The target is the SUF system NifU family Fe-S cluster assembly protein from Deinococcus.

Target sequence: MLPESLAREIIASHQQRPRNVGPQPQAAHAERANPGCGDQVEVWAGQDGERLKLSFSGKGCAISQASASLMTVLLSGKTPQEAQVLAGQFRAMVLGEAAPAPELGDLAALSGVSRLLSRRRCALLAWDALEDALQQA

Starting minibinder sequence: NKLEEDEKLVKELEEIISAVRELRDLFKKTGSRKEVLELFKKLSGGEFGLYFESAESKFKNHEDLDVSFFENEIKDLEEQLEIVKKRVERRR

Predicted structure:
């Protein structure tokens, strides 16, 4: 429900200045790519105790890269169980099944592209990679 | 209510598809990435800015110098358009 101009600013910020970039040695990790476009994301699911420390690398459109960056900000410091709940809320928003939950914060910037099925894949790419990485831990 | 939302979405998808065809045709005519990027920037400032900003960034990362990028975007949009159109028909 963010104004489109604010949503665009949040996405641009995370595309141009991505957070938590880079591999983590010894961390579980996984890579996902979108066939037919150039989007690629790799996610490292490190842990500090029971709490996640996420990072990523990748290339692709502003949506896939901003989604990855925002994911690492939101979910770092959460337990895997908390991250699973938040990921479910994000997926519901992207699929148009629910309004943005307040806990998603700046990820609400991605609600506006959910109306375009092709961009849903972009928004979910990093989250699918995270799910794969967490299954290895 | 949901019918009205889907009818609006049909119109929006048709407008987006028309604009992507313009980008494709411009690139086919000129071969100029610069001219296409200029048109992307104009479209990004308009009604569907978030979509076109995403499409522009994908185009910048696209290695091929043919129209395949645009054809893939059009194909995805047309597939969604058909889904929504069928939903509108069923609700009428």
């Amino acid at each position: 429900m963010l104004p489109e101009s604010l949503a665009r600013e949040i996405i641009a910020s995370h595309q141009q200045r991505p957070r938590n970039v880079g591999p983590q040695p010894q961390a579980a990790h996984a890579e996902r790519a979108n066939p037919g476009c150039g989007d690629q994301v790799e996610v490292w699911a490190g842990q500090d105790g029971e709490r996640l420390k996420l990072s990523f690398s990748g290339k692709g459109c502003a949506i896939s890269q901003a989604s990855a960056s925002l994911m690492t900000v939101l979910l770092s410091g959460k337990t895997p169980q908390e991250a699973q709940v938040l990921a479910g809320q994000f997926r519901a928003m992207v699929l148009g099944e629910a309004a943005p939950a307040p806990e998603l914060g700046d990820l609400a910037a991605l609600s506006g592209v959910s109306r375009l099925l092709s961009r849903r894949r972009c928004a979910l790419l990093a989250w699918d990679a995270l799910e794969d990485a967490l299954q290895q831990a | 209510n949901k019918l009205e939302e889907d009818e609006k979405l049909v119109k929006e998808l048709e407008e987006i598809i028309s604009a992507v065809r313009e980008l494709r045709d411009l690139f086919k005519k000129t071969g100029s990435r610069k001219e296409v990027l200029e048109l992307f920037k104009k479209l990004s400032g308009g009604e569907f800015g978030l979509y076109f900003e995403s499409a522009e960034s994908k185009f910048k990362n696209h290695e091929d110098l043919d129209v395949s990028f645009f054809e893939n975007e059009i194909k995805d949009l047309e597939e969604q358009l058909e889904i929504v159109k069928k939903r509108v028909e069923r609700r009428r």

All structures and binding outcomes here are computed predictions, not measurements.

## Design 1: position 80

Note on histidine in place of binder Gln80: predicted binding goes down. The glutamine, on helix 4, hydrogen-bonds to the backbone of target Arg115 and Leu117 and rests against Leu116 and Leu117. A rigid ring may be unable to make those bonds, although the variant has no reliable pose to check. The starting design remains the parent sequence.

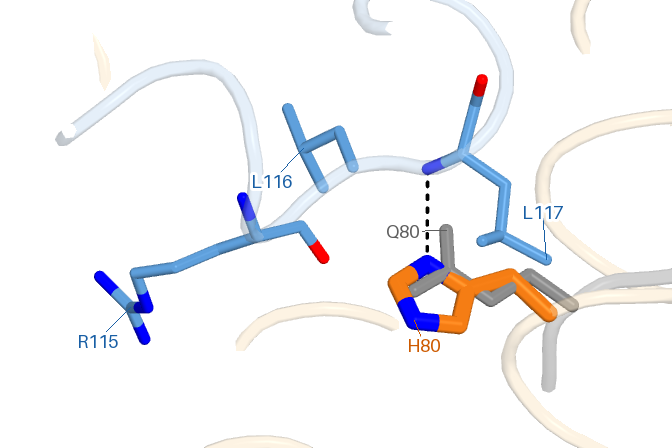
Histidine in place of Gln80 near target Arg115, Leu116 and Leu117, with the old side chain gray, the new one orange and the target blue. Only one of the repeated predictions is pictured each time, with dashes for its possible hydrogen bonds; the discussion ignores those that don't recur across predictions.

## Design 2: positions 9 and 53

With arginine in place of binder Leu9 and proline in place of Glu53, the design looks like a step backward in predicted binding. Leu9, on helix 1, only grazes target Arg115, while Glu53, on helix 3, forms a salt bridge with target Arg8. The variant cannot be placed with confidence. Charge repulsion at position 9 or a helix disrupted by proline could each be responsible.

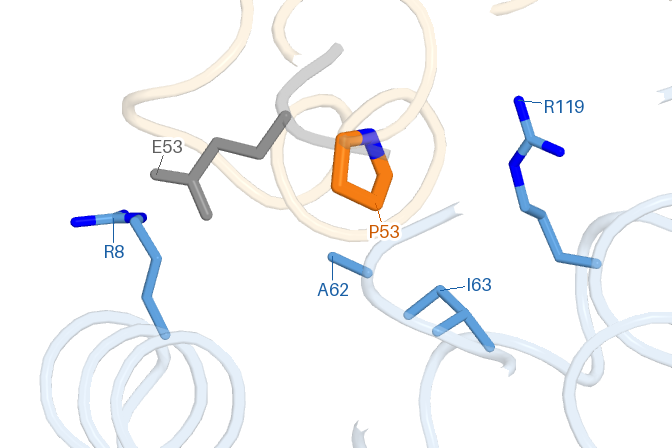
Proline in place of Glu53, with target Arg8, Ala62, Ile63 and Arg119.

## Design 3: position 53

For methionine in place of binder Glu53, predicted binding improves greatly over the parent sequence. The salt bridge to target Arg8 gives way to packing against Arg8, Ile11 and Ala62. Binder Ser57 also gains packing with target Ala62, while binder Lys58 loses its bridge to target Asp39. This partly hydrophobic patch apparently rewards a flexible nonpolar chain more than a charge. Met53 is carried forward.

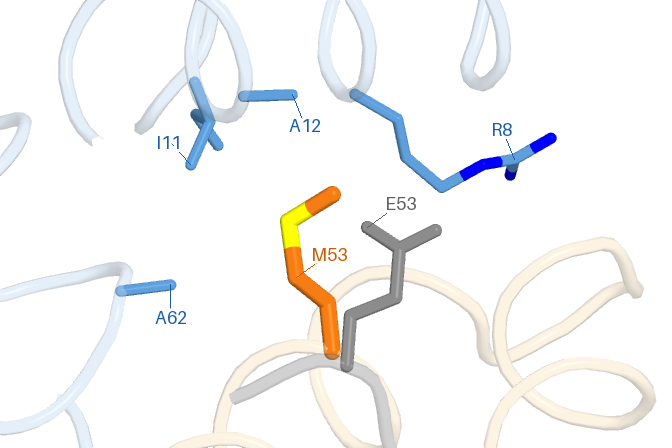
Methionine in place of Glu53, with target Arg8, Ile11, Ala12 and Ala62.

## Design 4: position 58

Note on phenylalanine in place of binder Lys58: predicted binding falls sharply. The lysine, on helix 3, lies against target Cys37 and Cys61, near the like charge of Arg119. The ring keeps both cysteine contacts and adds target Gly38 and Gly60, so lost packing is not the explanation. These target loops may suit a flexible, charged side chain better.

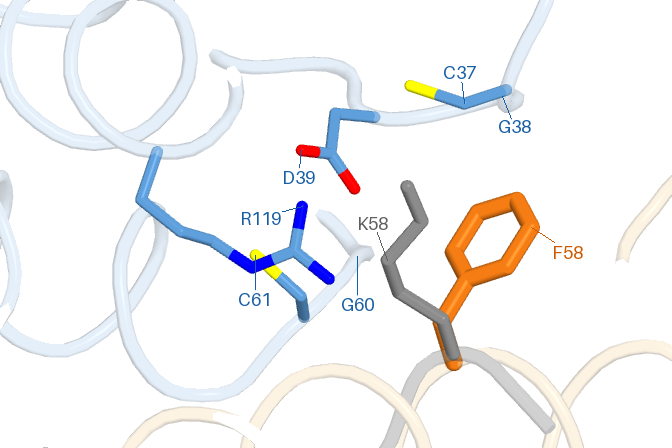
Phenylalanine in place of Lys58, with target Cys37, Gly38, Gly60 and Cys61.

## Design 5: position 9

Isoleucine in place of binder Leu9 looks like a setback for predicted binding. Either residue merely brushes target Arg115. Elsewhere, binder Leu50 gains packing with target Ile63, Val113 and Leu116, but binder Gly49 and Leu50 lose their backbone hydrogen bonds to target Glu4. Those bonds may be worth more than the added packing.

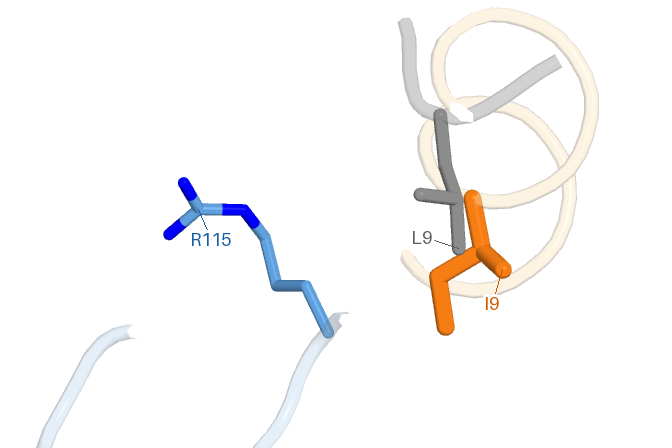
Isoleucine in place of Leu9, with target Arg115.

## Design 6: positions 51 and 54

For methionine in place of binder Tyr51 and tyrosine in place of Ser54, predicted binding deteriorates badly. Both sit on helix 3, where Tyr51 leans on target Leu116 and Arg119, and Ser54 fits against Ile63 and Arg119, hydrogen-bonding to the latter. No dependable pose emerges. Tyrosine may be too large for the serine's space, but that cannot be separated from losing the ring at 51.

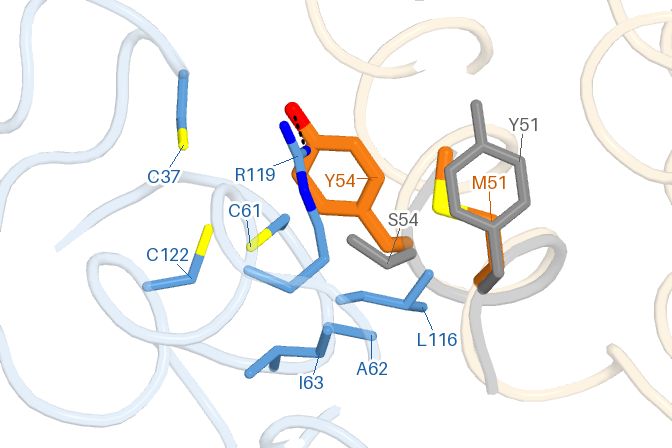
Methionine in place of Tyr51 and tyrosine in place of Ser54, with target Ile63, Leu116 and Arg119.

## Design 7: position 80

Note on leucine in place of binder Gln80: predicted binding drops steeply. Leucine's side chain cannot reproduce the glutamine's hydrogen bonds to the backbone of target Arg115 and Leu117. The variant's placement is uncertain, but the result suggests that this site needs the polar amide.

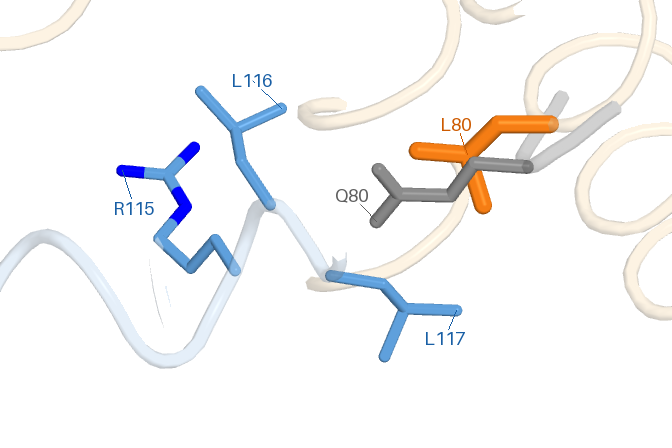
Leucine in place of Gln80, with target Arg115, Leu116 and Leu117.

## Design 8: positions 12 and 45

With aspartate in place of binder Glu12 and glutamine in place of Gly45, the design looks like an improvement in predicted binding. The shorter acid on helix 1 keeps the salt bridge to target Arg115, and position 45, on helix 2, still hardly reaches target Arg8. Binder Leu9 now packs against target Arg115, and binder Leu50 against target Val113. The fit may be closer, though neither substitution can be credited alone. Both join the parent sequence.

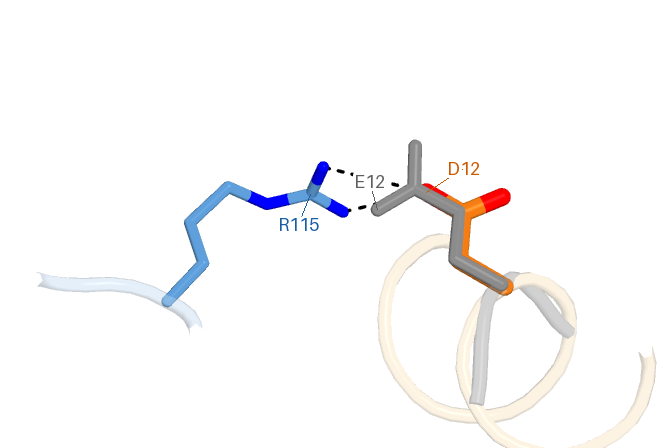
Aspartate in place of Glu12, with target Arg115.

## Design 9: position 80

For histidine in place of binder Gln80, now in the updated parent sequence, predicted binding deteriorates severely. The ring contacts target Leu116 and Leu117, but the hydrogen bonds to the backbone of Arg115 and Leu117 disappear, as does binder Leu9's packing with Arg115. As with leucine, nonpolar contact seems a poor substitute for the amide's bonds.

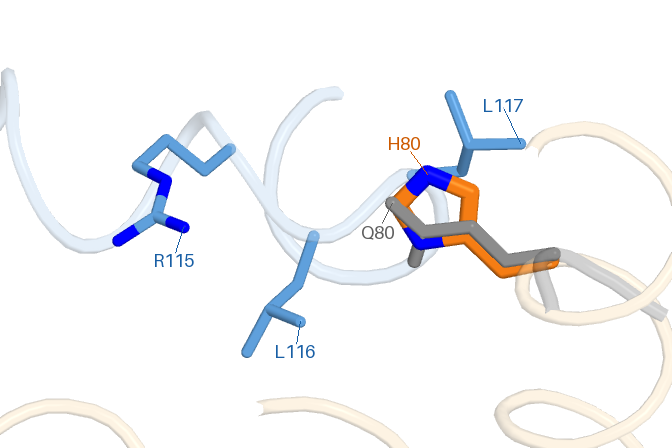
Histidine in place of Gln80, with target Arg115, Leu116 and Leu117.

## Design 10: positions 53 and 73

Note on glutamine in place of binder Met53 and arginine in place of Glu73: predicted binding goes far down. In the parent sequence, Met53 covers target Arg8, Ile11 and Ala12, and Glu73, on helix 4, pairs with target Arg119. There is no trustworthy pose for the variant. A polar group on the hydrophobic patch and a positive charge facing Arg119 could both hurt.

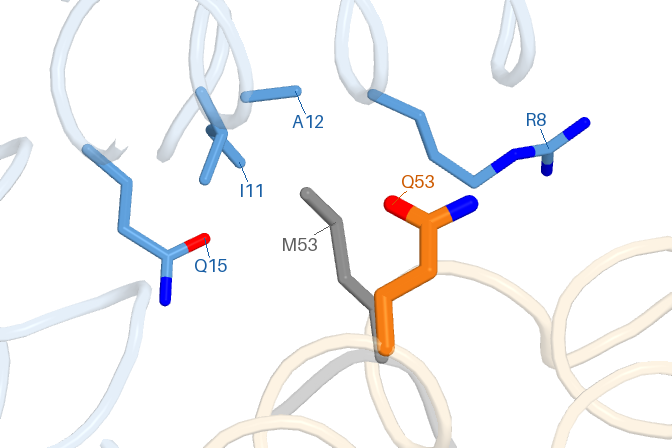
Glutamine in place of Met53, laid onto the parent's pose, with target Arg8, Ile11, Ala12 and Gln15.

## Design 11: position 46

Honestly, glutamine in place of binder Gly46 looks like a wash for predicted binding. This loop position only skims target Arg8 with either residue, so the added side chain probably has little to engage. The parent sequence keeps glycine.

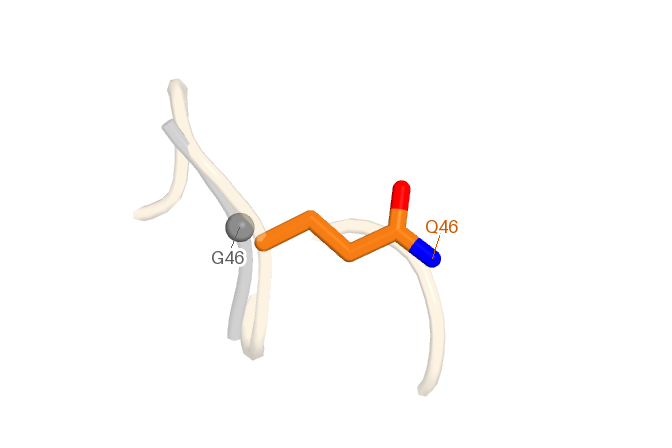
Glutamine in place of Gly46, with no target residue close enough to draw.

## Design 12: position 73

For aspartate in place of binder Glu73, predicted binding deteriorates sharply. The salt bridge to target Arg119 survives, while binder Leu50 loses its packing with target Val113. The contacts do not fully explain so large a loss. Perhaps the shorter acid reaches Arg119 only by shifting the binder.

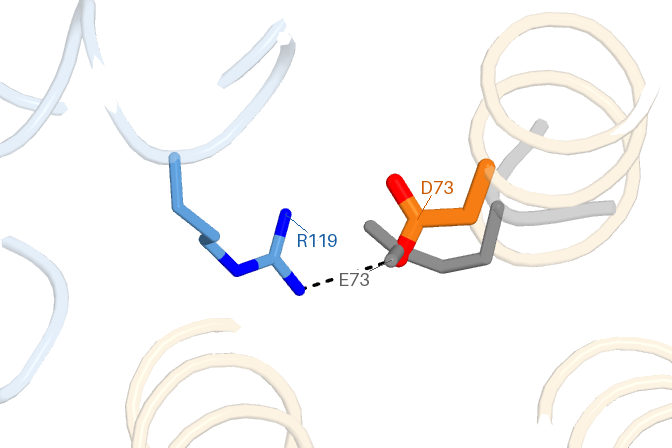
Aspartate in place of Glu73, with target Arg119.

## Design 13: position 58

Note on methionine in place of binder Lys58: predicted binding goes down. Methionine keeps the contact with target Cys61, adds Cys37 and removes the like charge near Arg119, although binder Lys8 now approaches the positive target Arg115. As with phenylalanine, extra packing does not appear to make up for losing the lysine.

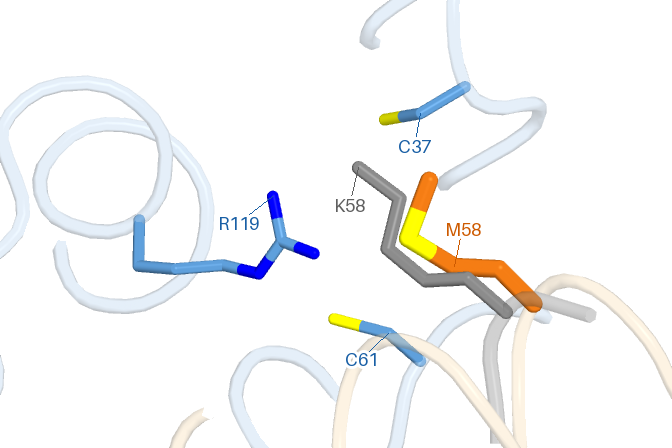
Methionine in place of Lys58, with target Cys37, Cys61 and Arg119.

## Design 14: positions 48 and 51

With serine in place of both binder Phe48 and Tyr51, the design looks like a large step backward in predicted binding. Phe48, in a loop, scarcely meets target Glu4, whereas Tyr51 lies against target Leu116 and Arg119. The variant finds no convincing pose. Serine probably cannot fill the tyrosine's space, though removing Phe48 might also unsettle the binder's own fold.

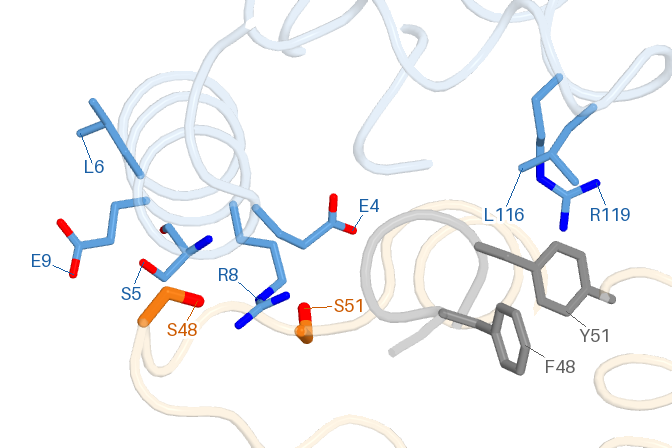
Serine in place of Phe48 and Tyr51, laid onto the parent's pose, with target Glu4, Leu116 and Arg119.

## Design 15: positions 58 and 61

For glutamate in place of binder Lys58 and tyrosine in place of Asn61, both on helix 3, predicted binding worsens greatly. Glu58 trades target Cys61 for Cys37 and forms a salt bridge with Arg119, while Tyr61 turns a faint contact with target Gly60 into packing. However, binder Met53 loses its packing with target Ala12, and binder Ser54 with target Arg119. Those losses may outweigh the gains, but neither substitution is isolated.

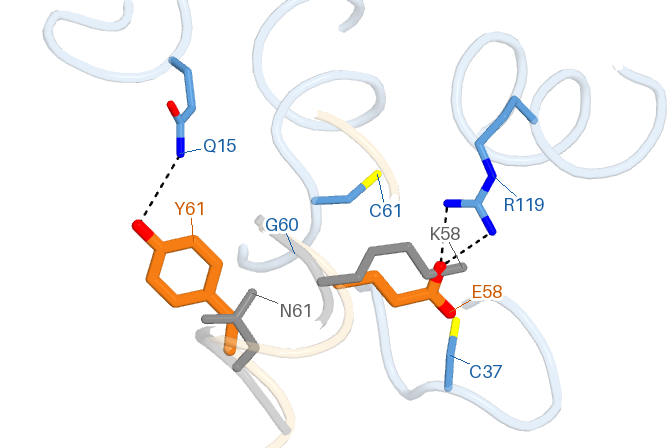
Glutamate in place of Lys58 and tyrosine in place of Asn61, with target Cys37, Gly60, Cys61 and Arg119.

## Design 16: position 45

Note on glutamate in place of binder Gln45: predicted binding stays about level. Both residues sit at the fringe of target Arg8, and the acid forms no salt bridge. Binder Leu50 loses its backbone hydrogen bond to target Glu4 without evident cost. The parent sequence keeps glutamine.

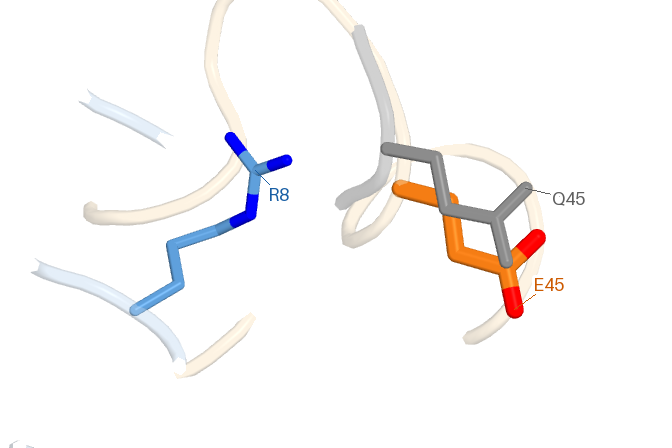
Glutamate in place of Gln45, with target Arg8.

## Design 17: position 50

Alanine in place of binder Leu50 looks like an improvement in predicted binding. Near the start of helix 3, alanine gives up contact with target Gly112 but keeps Val113 and the backbone hydrogen bond to Glu4. Binder Ile16 gains packing with target Leu116, although binder Ser57 loses its packing with target Ala62. Binder Lys58 regains its salt bridge to target Asp39, and its charge no longer crowds Arg119. The smaller residue may let the helix settle more favorably. Ala50 is carried forward.

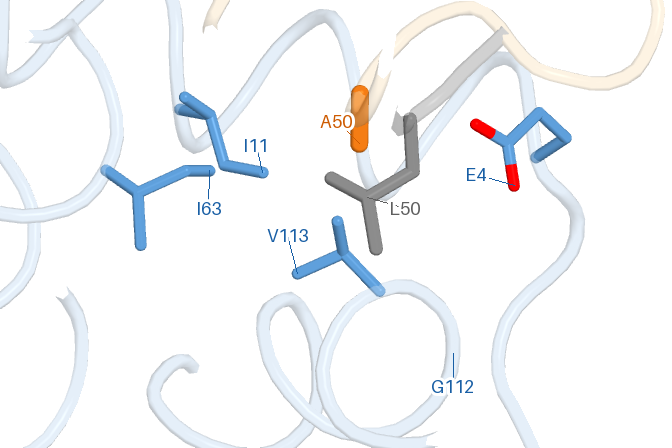
Alanine in place of Leu50, with target Glu4, Gly112 and Val113.

## Design 18: position 9

For aspartate in place of binder Leu9, predicted binding deteriorates greatly. Packing against target Arg115 becomes a salt bridge, but binder Lys8 brings a like charge near that arginine, and binder Ser54 loses its packing with target Arg119. Since binder Asp12 already pairs with Arg115, a second acid may offer less than the leucine does.

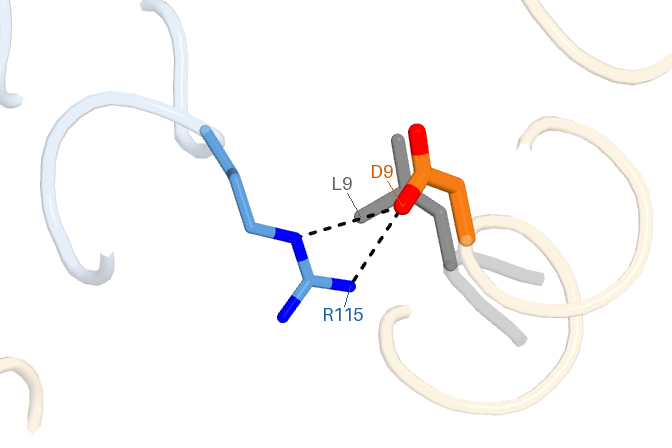
Aspartate in place of Leu9, with target Arg115.

## What the predictions favor

Design 17 is the best overall, with far better predicted binding than the start. It carries aspartate in place of Glu12, glutamine in place of Gly45, alanine in place of Leu50 and methionine in place of Glu53.

Final sequence: NKLEEDEKLVKDLEEIISAVRELRDLFKKTGSRKEVLELFKKLSQGEFGAYFMSAESKFKNHEDLDVSFFENEIKDLEEQLEIVKKRVERRR

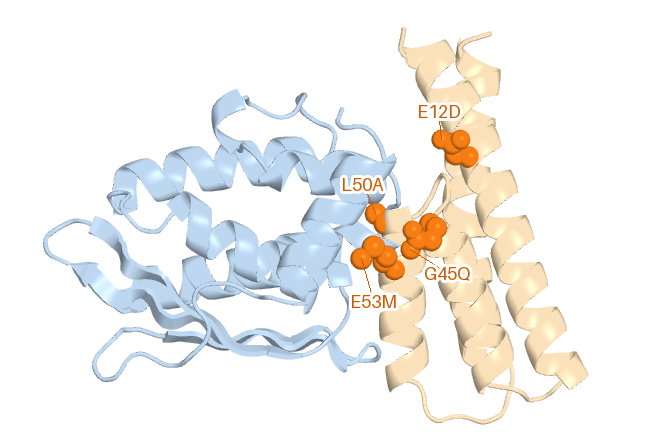
The final complex, with the target pale blue, the binder pale orange and side chains that differ from the start as orange spheres.

Binder helix 3 carries much of the interface. The predictions favor a flexible hydrophobic residue at 53, over target Arg8, Ile11, Ala12 and Ala62, and a small one at 50, where the binder's backbone bonds to target Glu4. At 58, near target Asp39, they prefer lysine to either nonpolar replacement. Binder Tyr51 and Ser54, against target Arg119, appear worth keeping, although each is changed only alongside another substitution.

On the flanking helices, the predictions favor precise polar contacts: glutamine at 80 for the backbone of target Arg115 and Leu117, and the full reach of glutamate at 73 for target Arg119. Target Arg115 is best served by an acid at binder position 12 with leucine at 9. Positions 45 and 46 seem indifferent to the single substitutions tried.

The predictions argue against removing the amide at 80, shortening the acid at 73 or putting an acid at 9. More tentatively, they disfavor proline within helix 3 and bulk at 54. A new salt bridge or extra packing is no guarantee of better predicted binding, especially when contacts elsewhere are lost.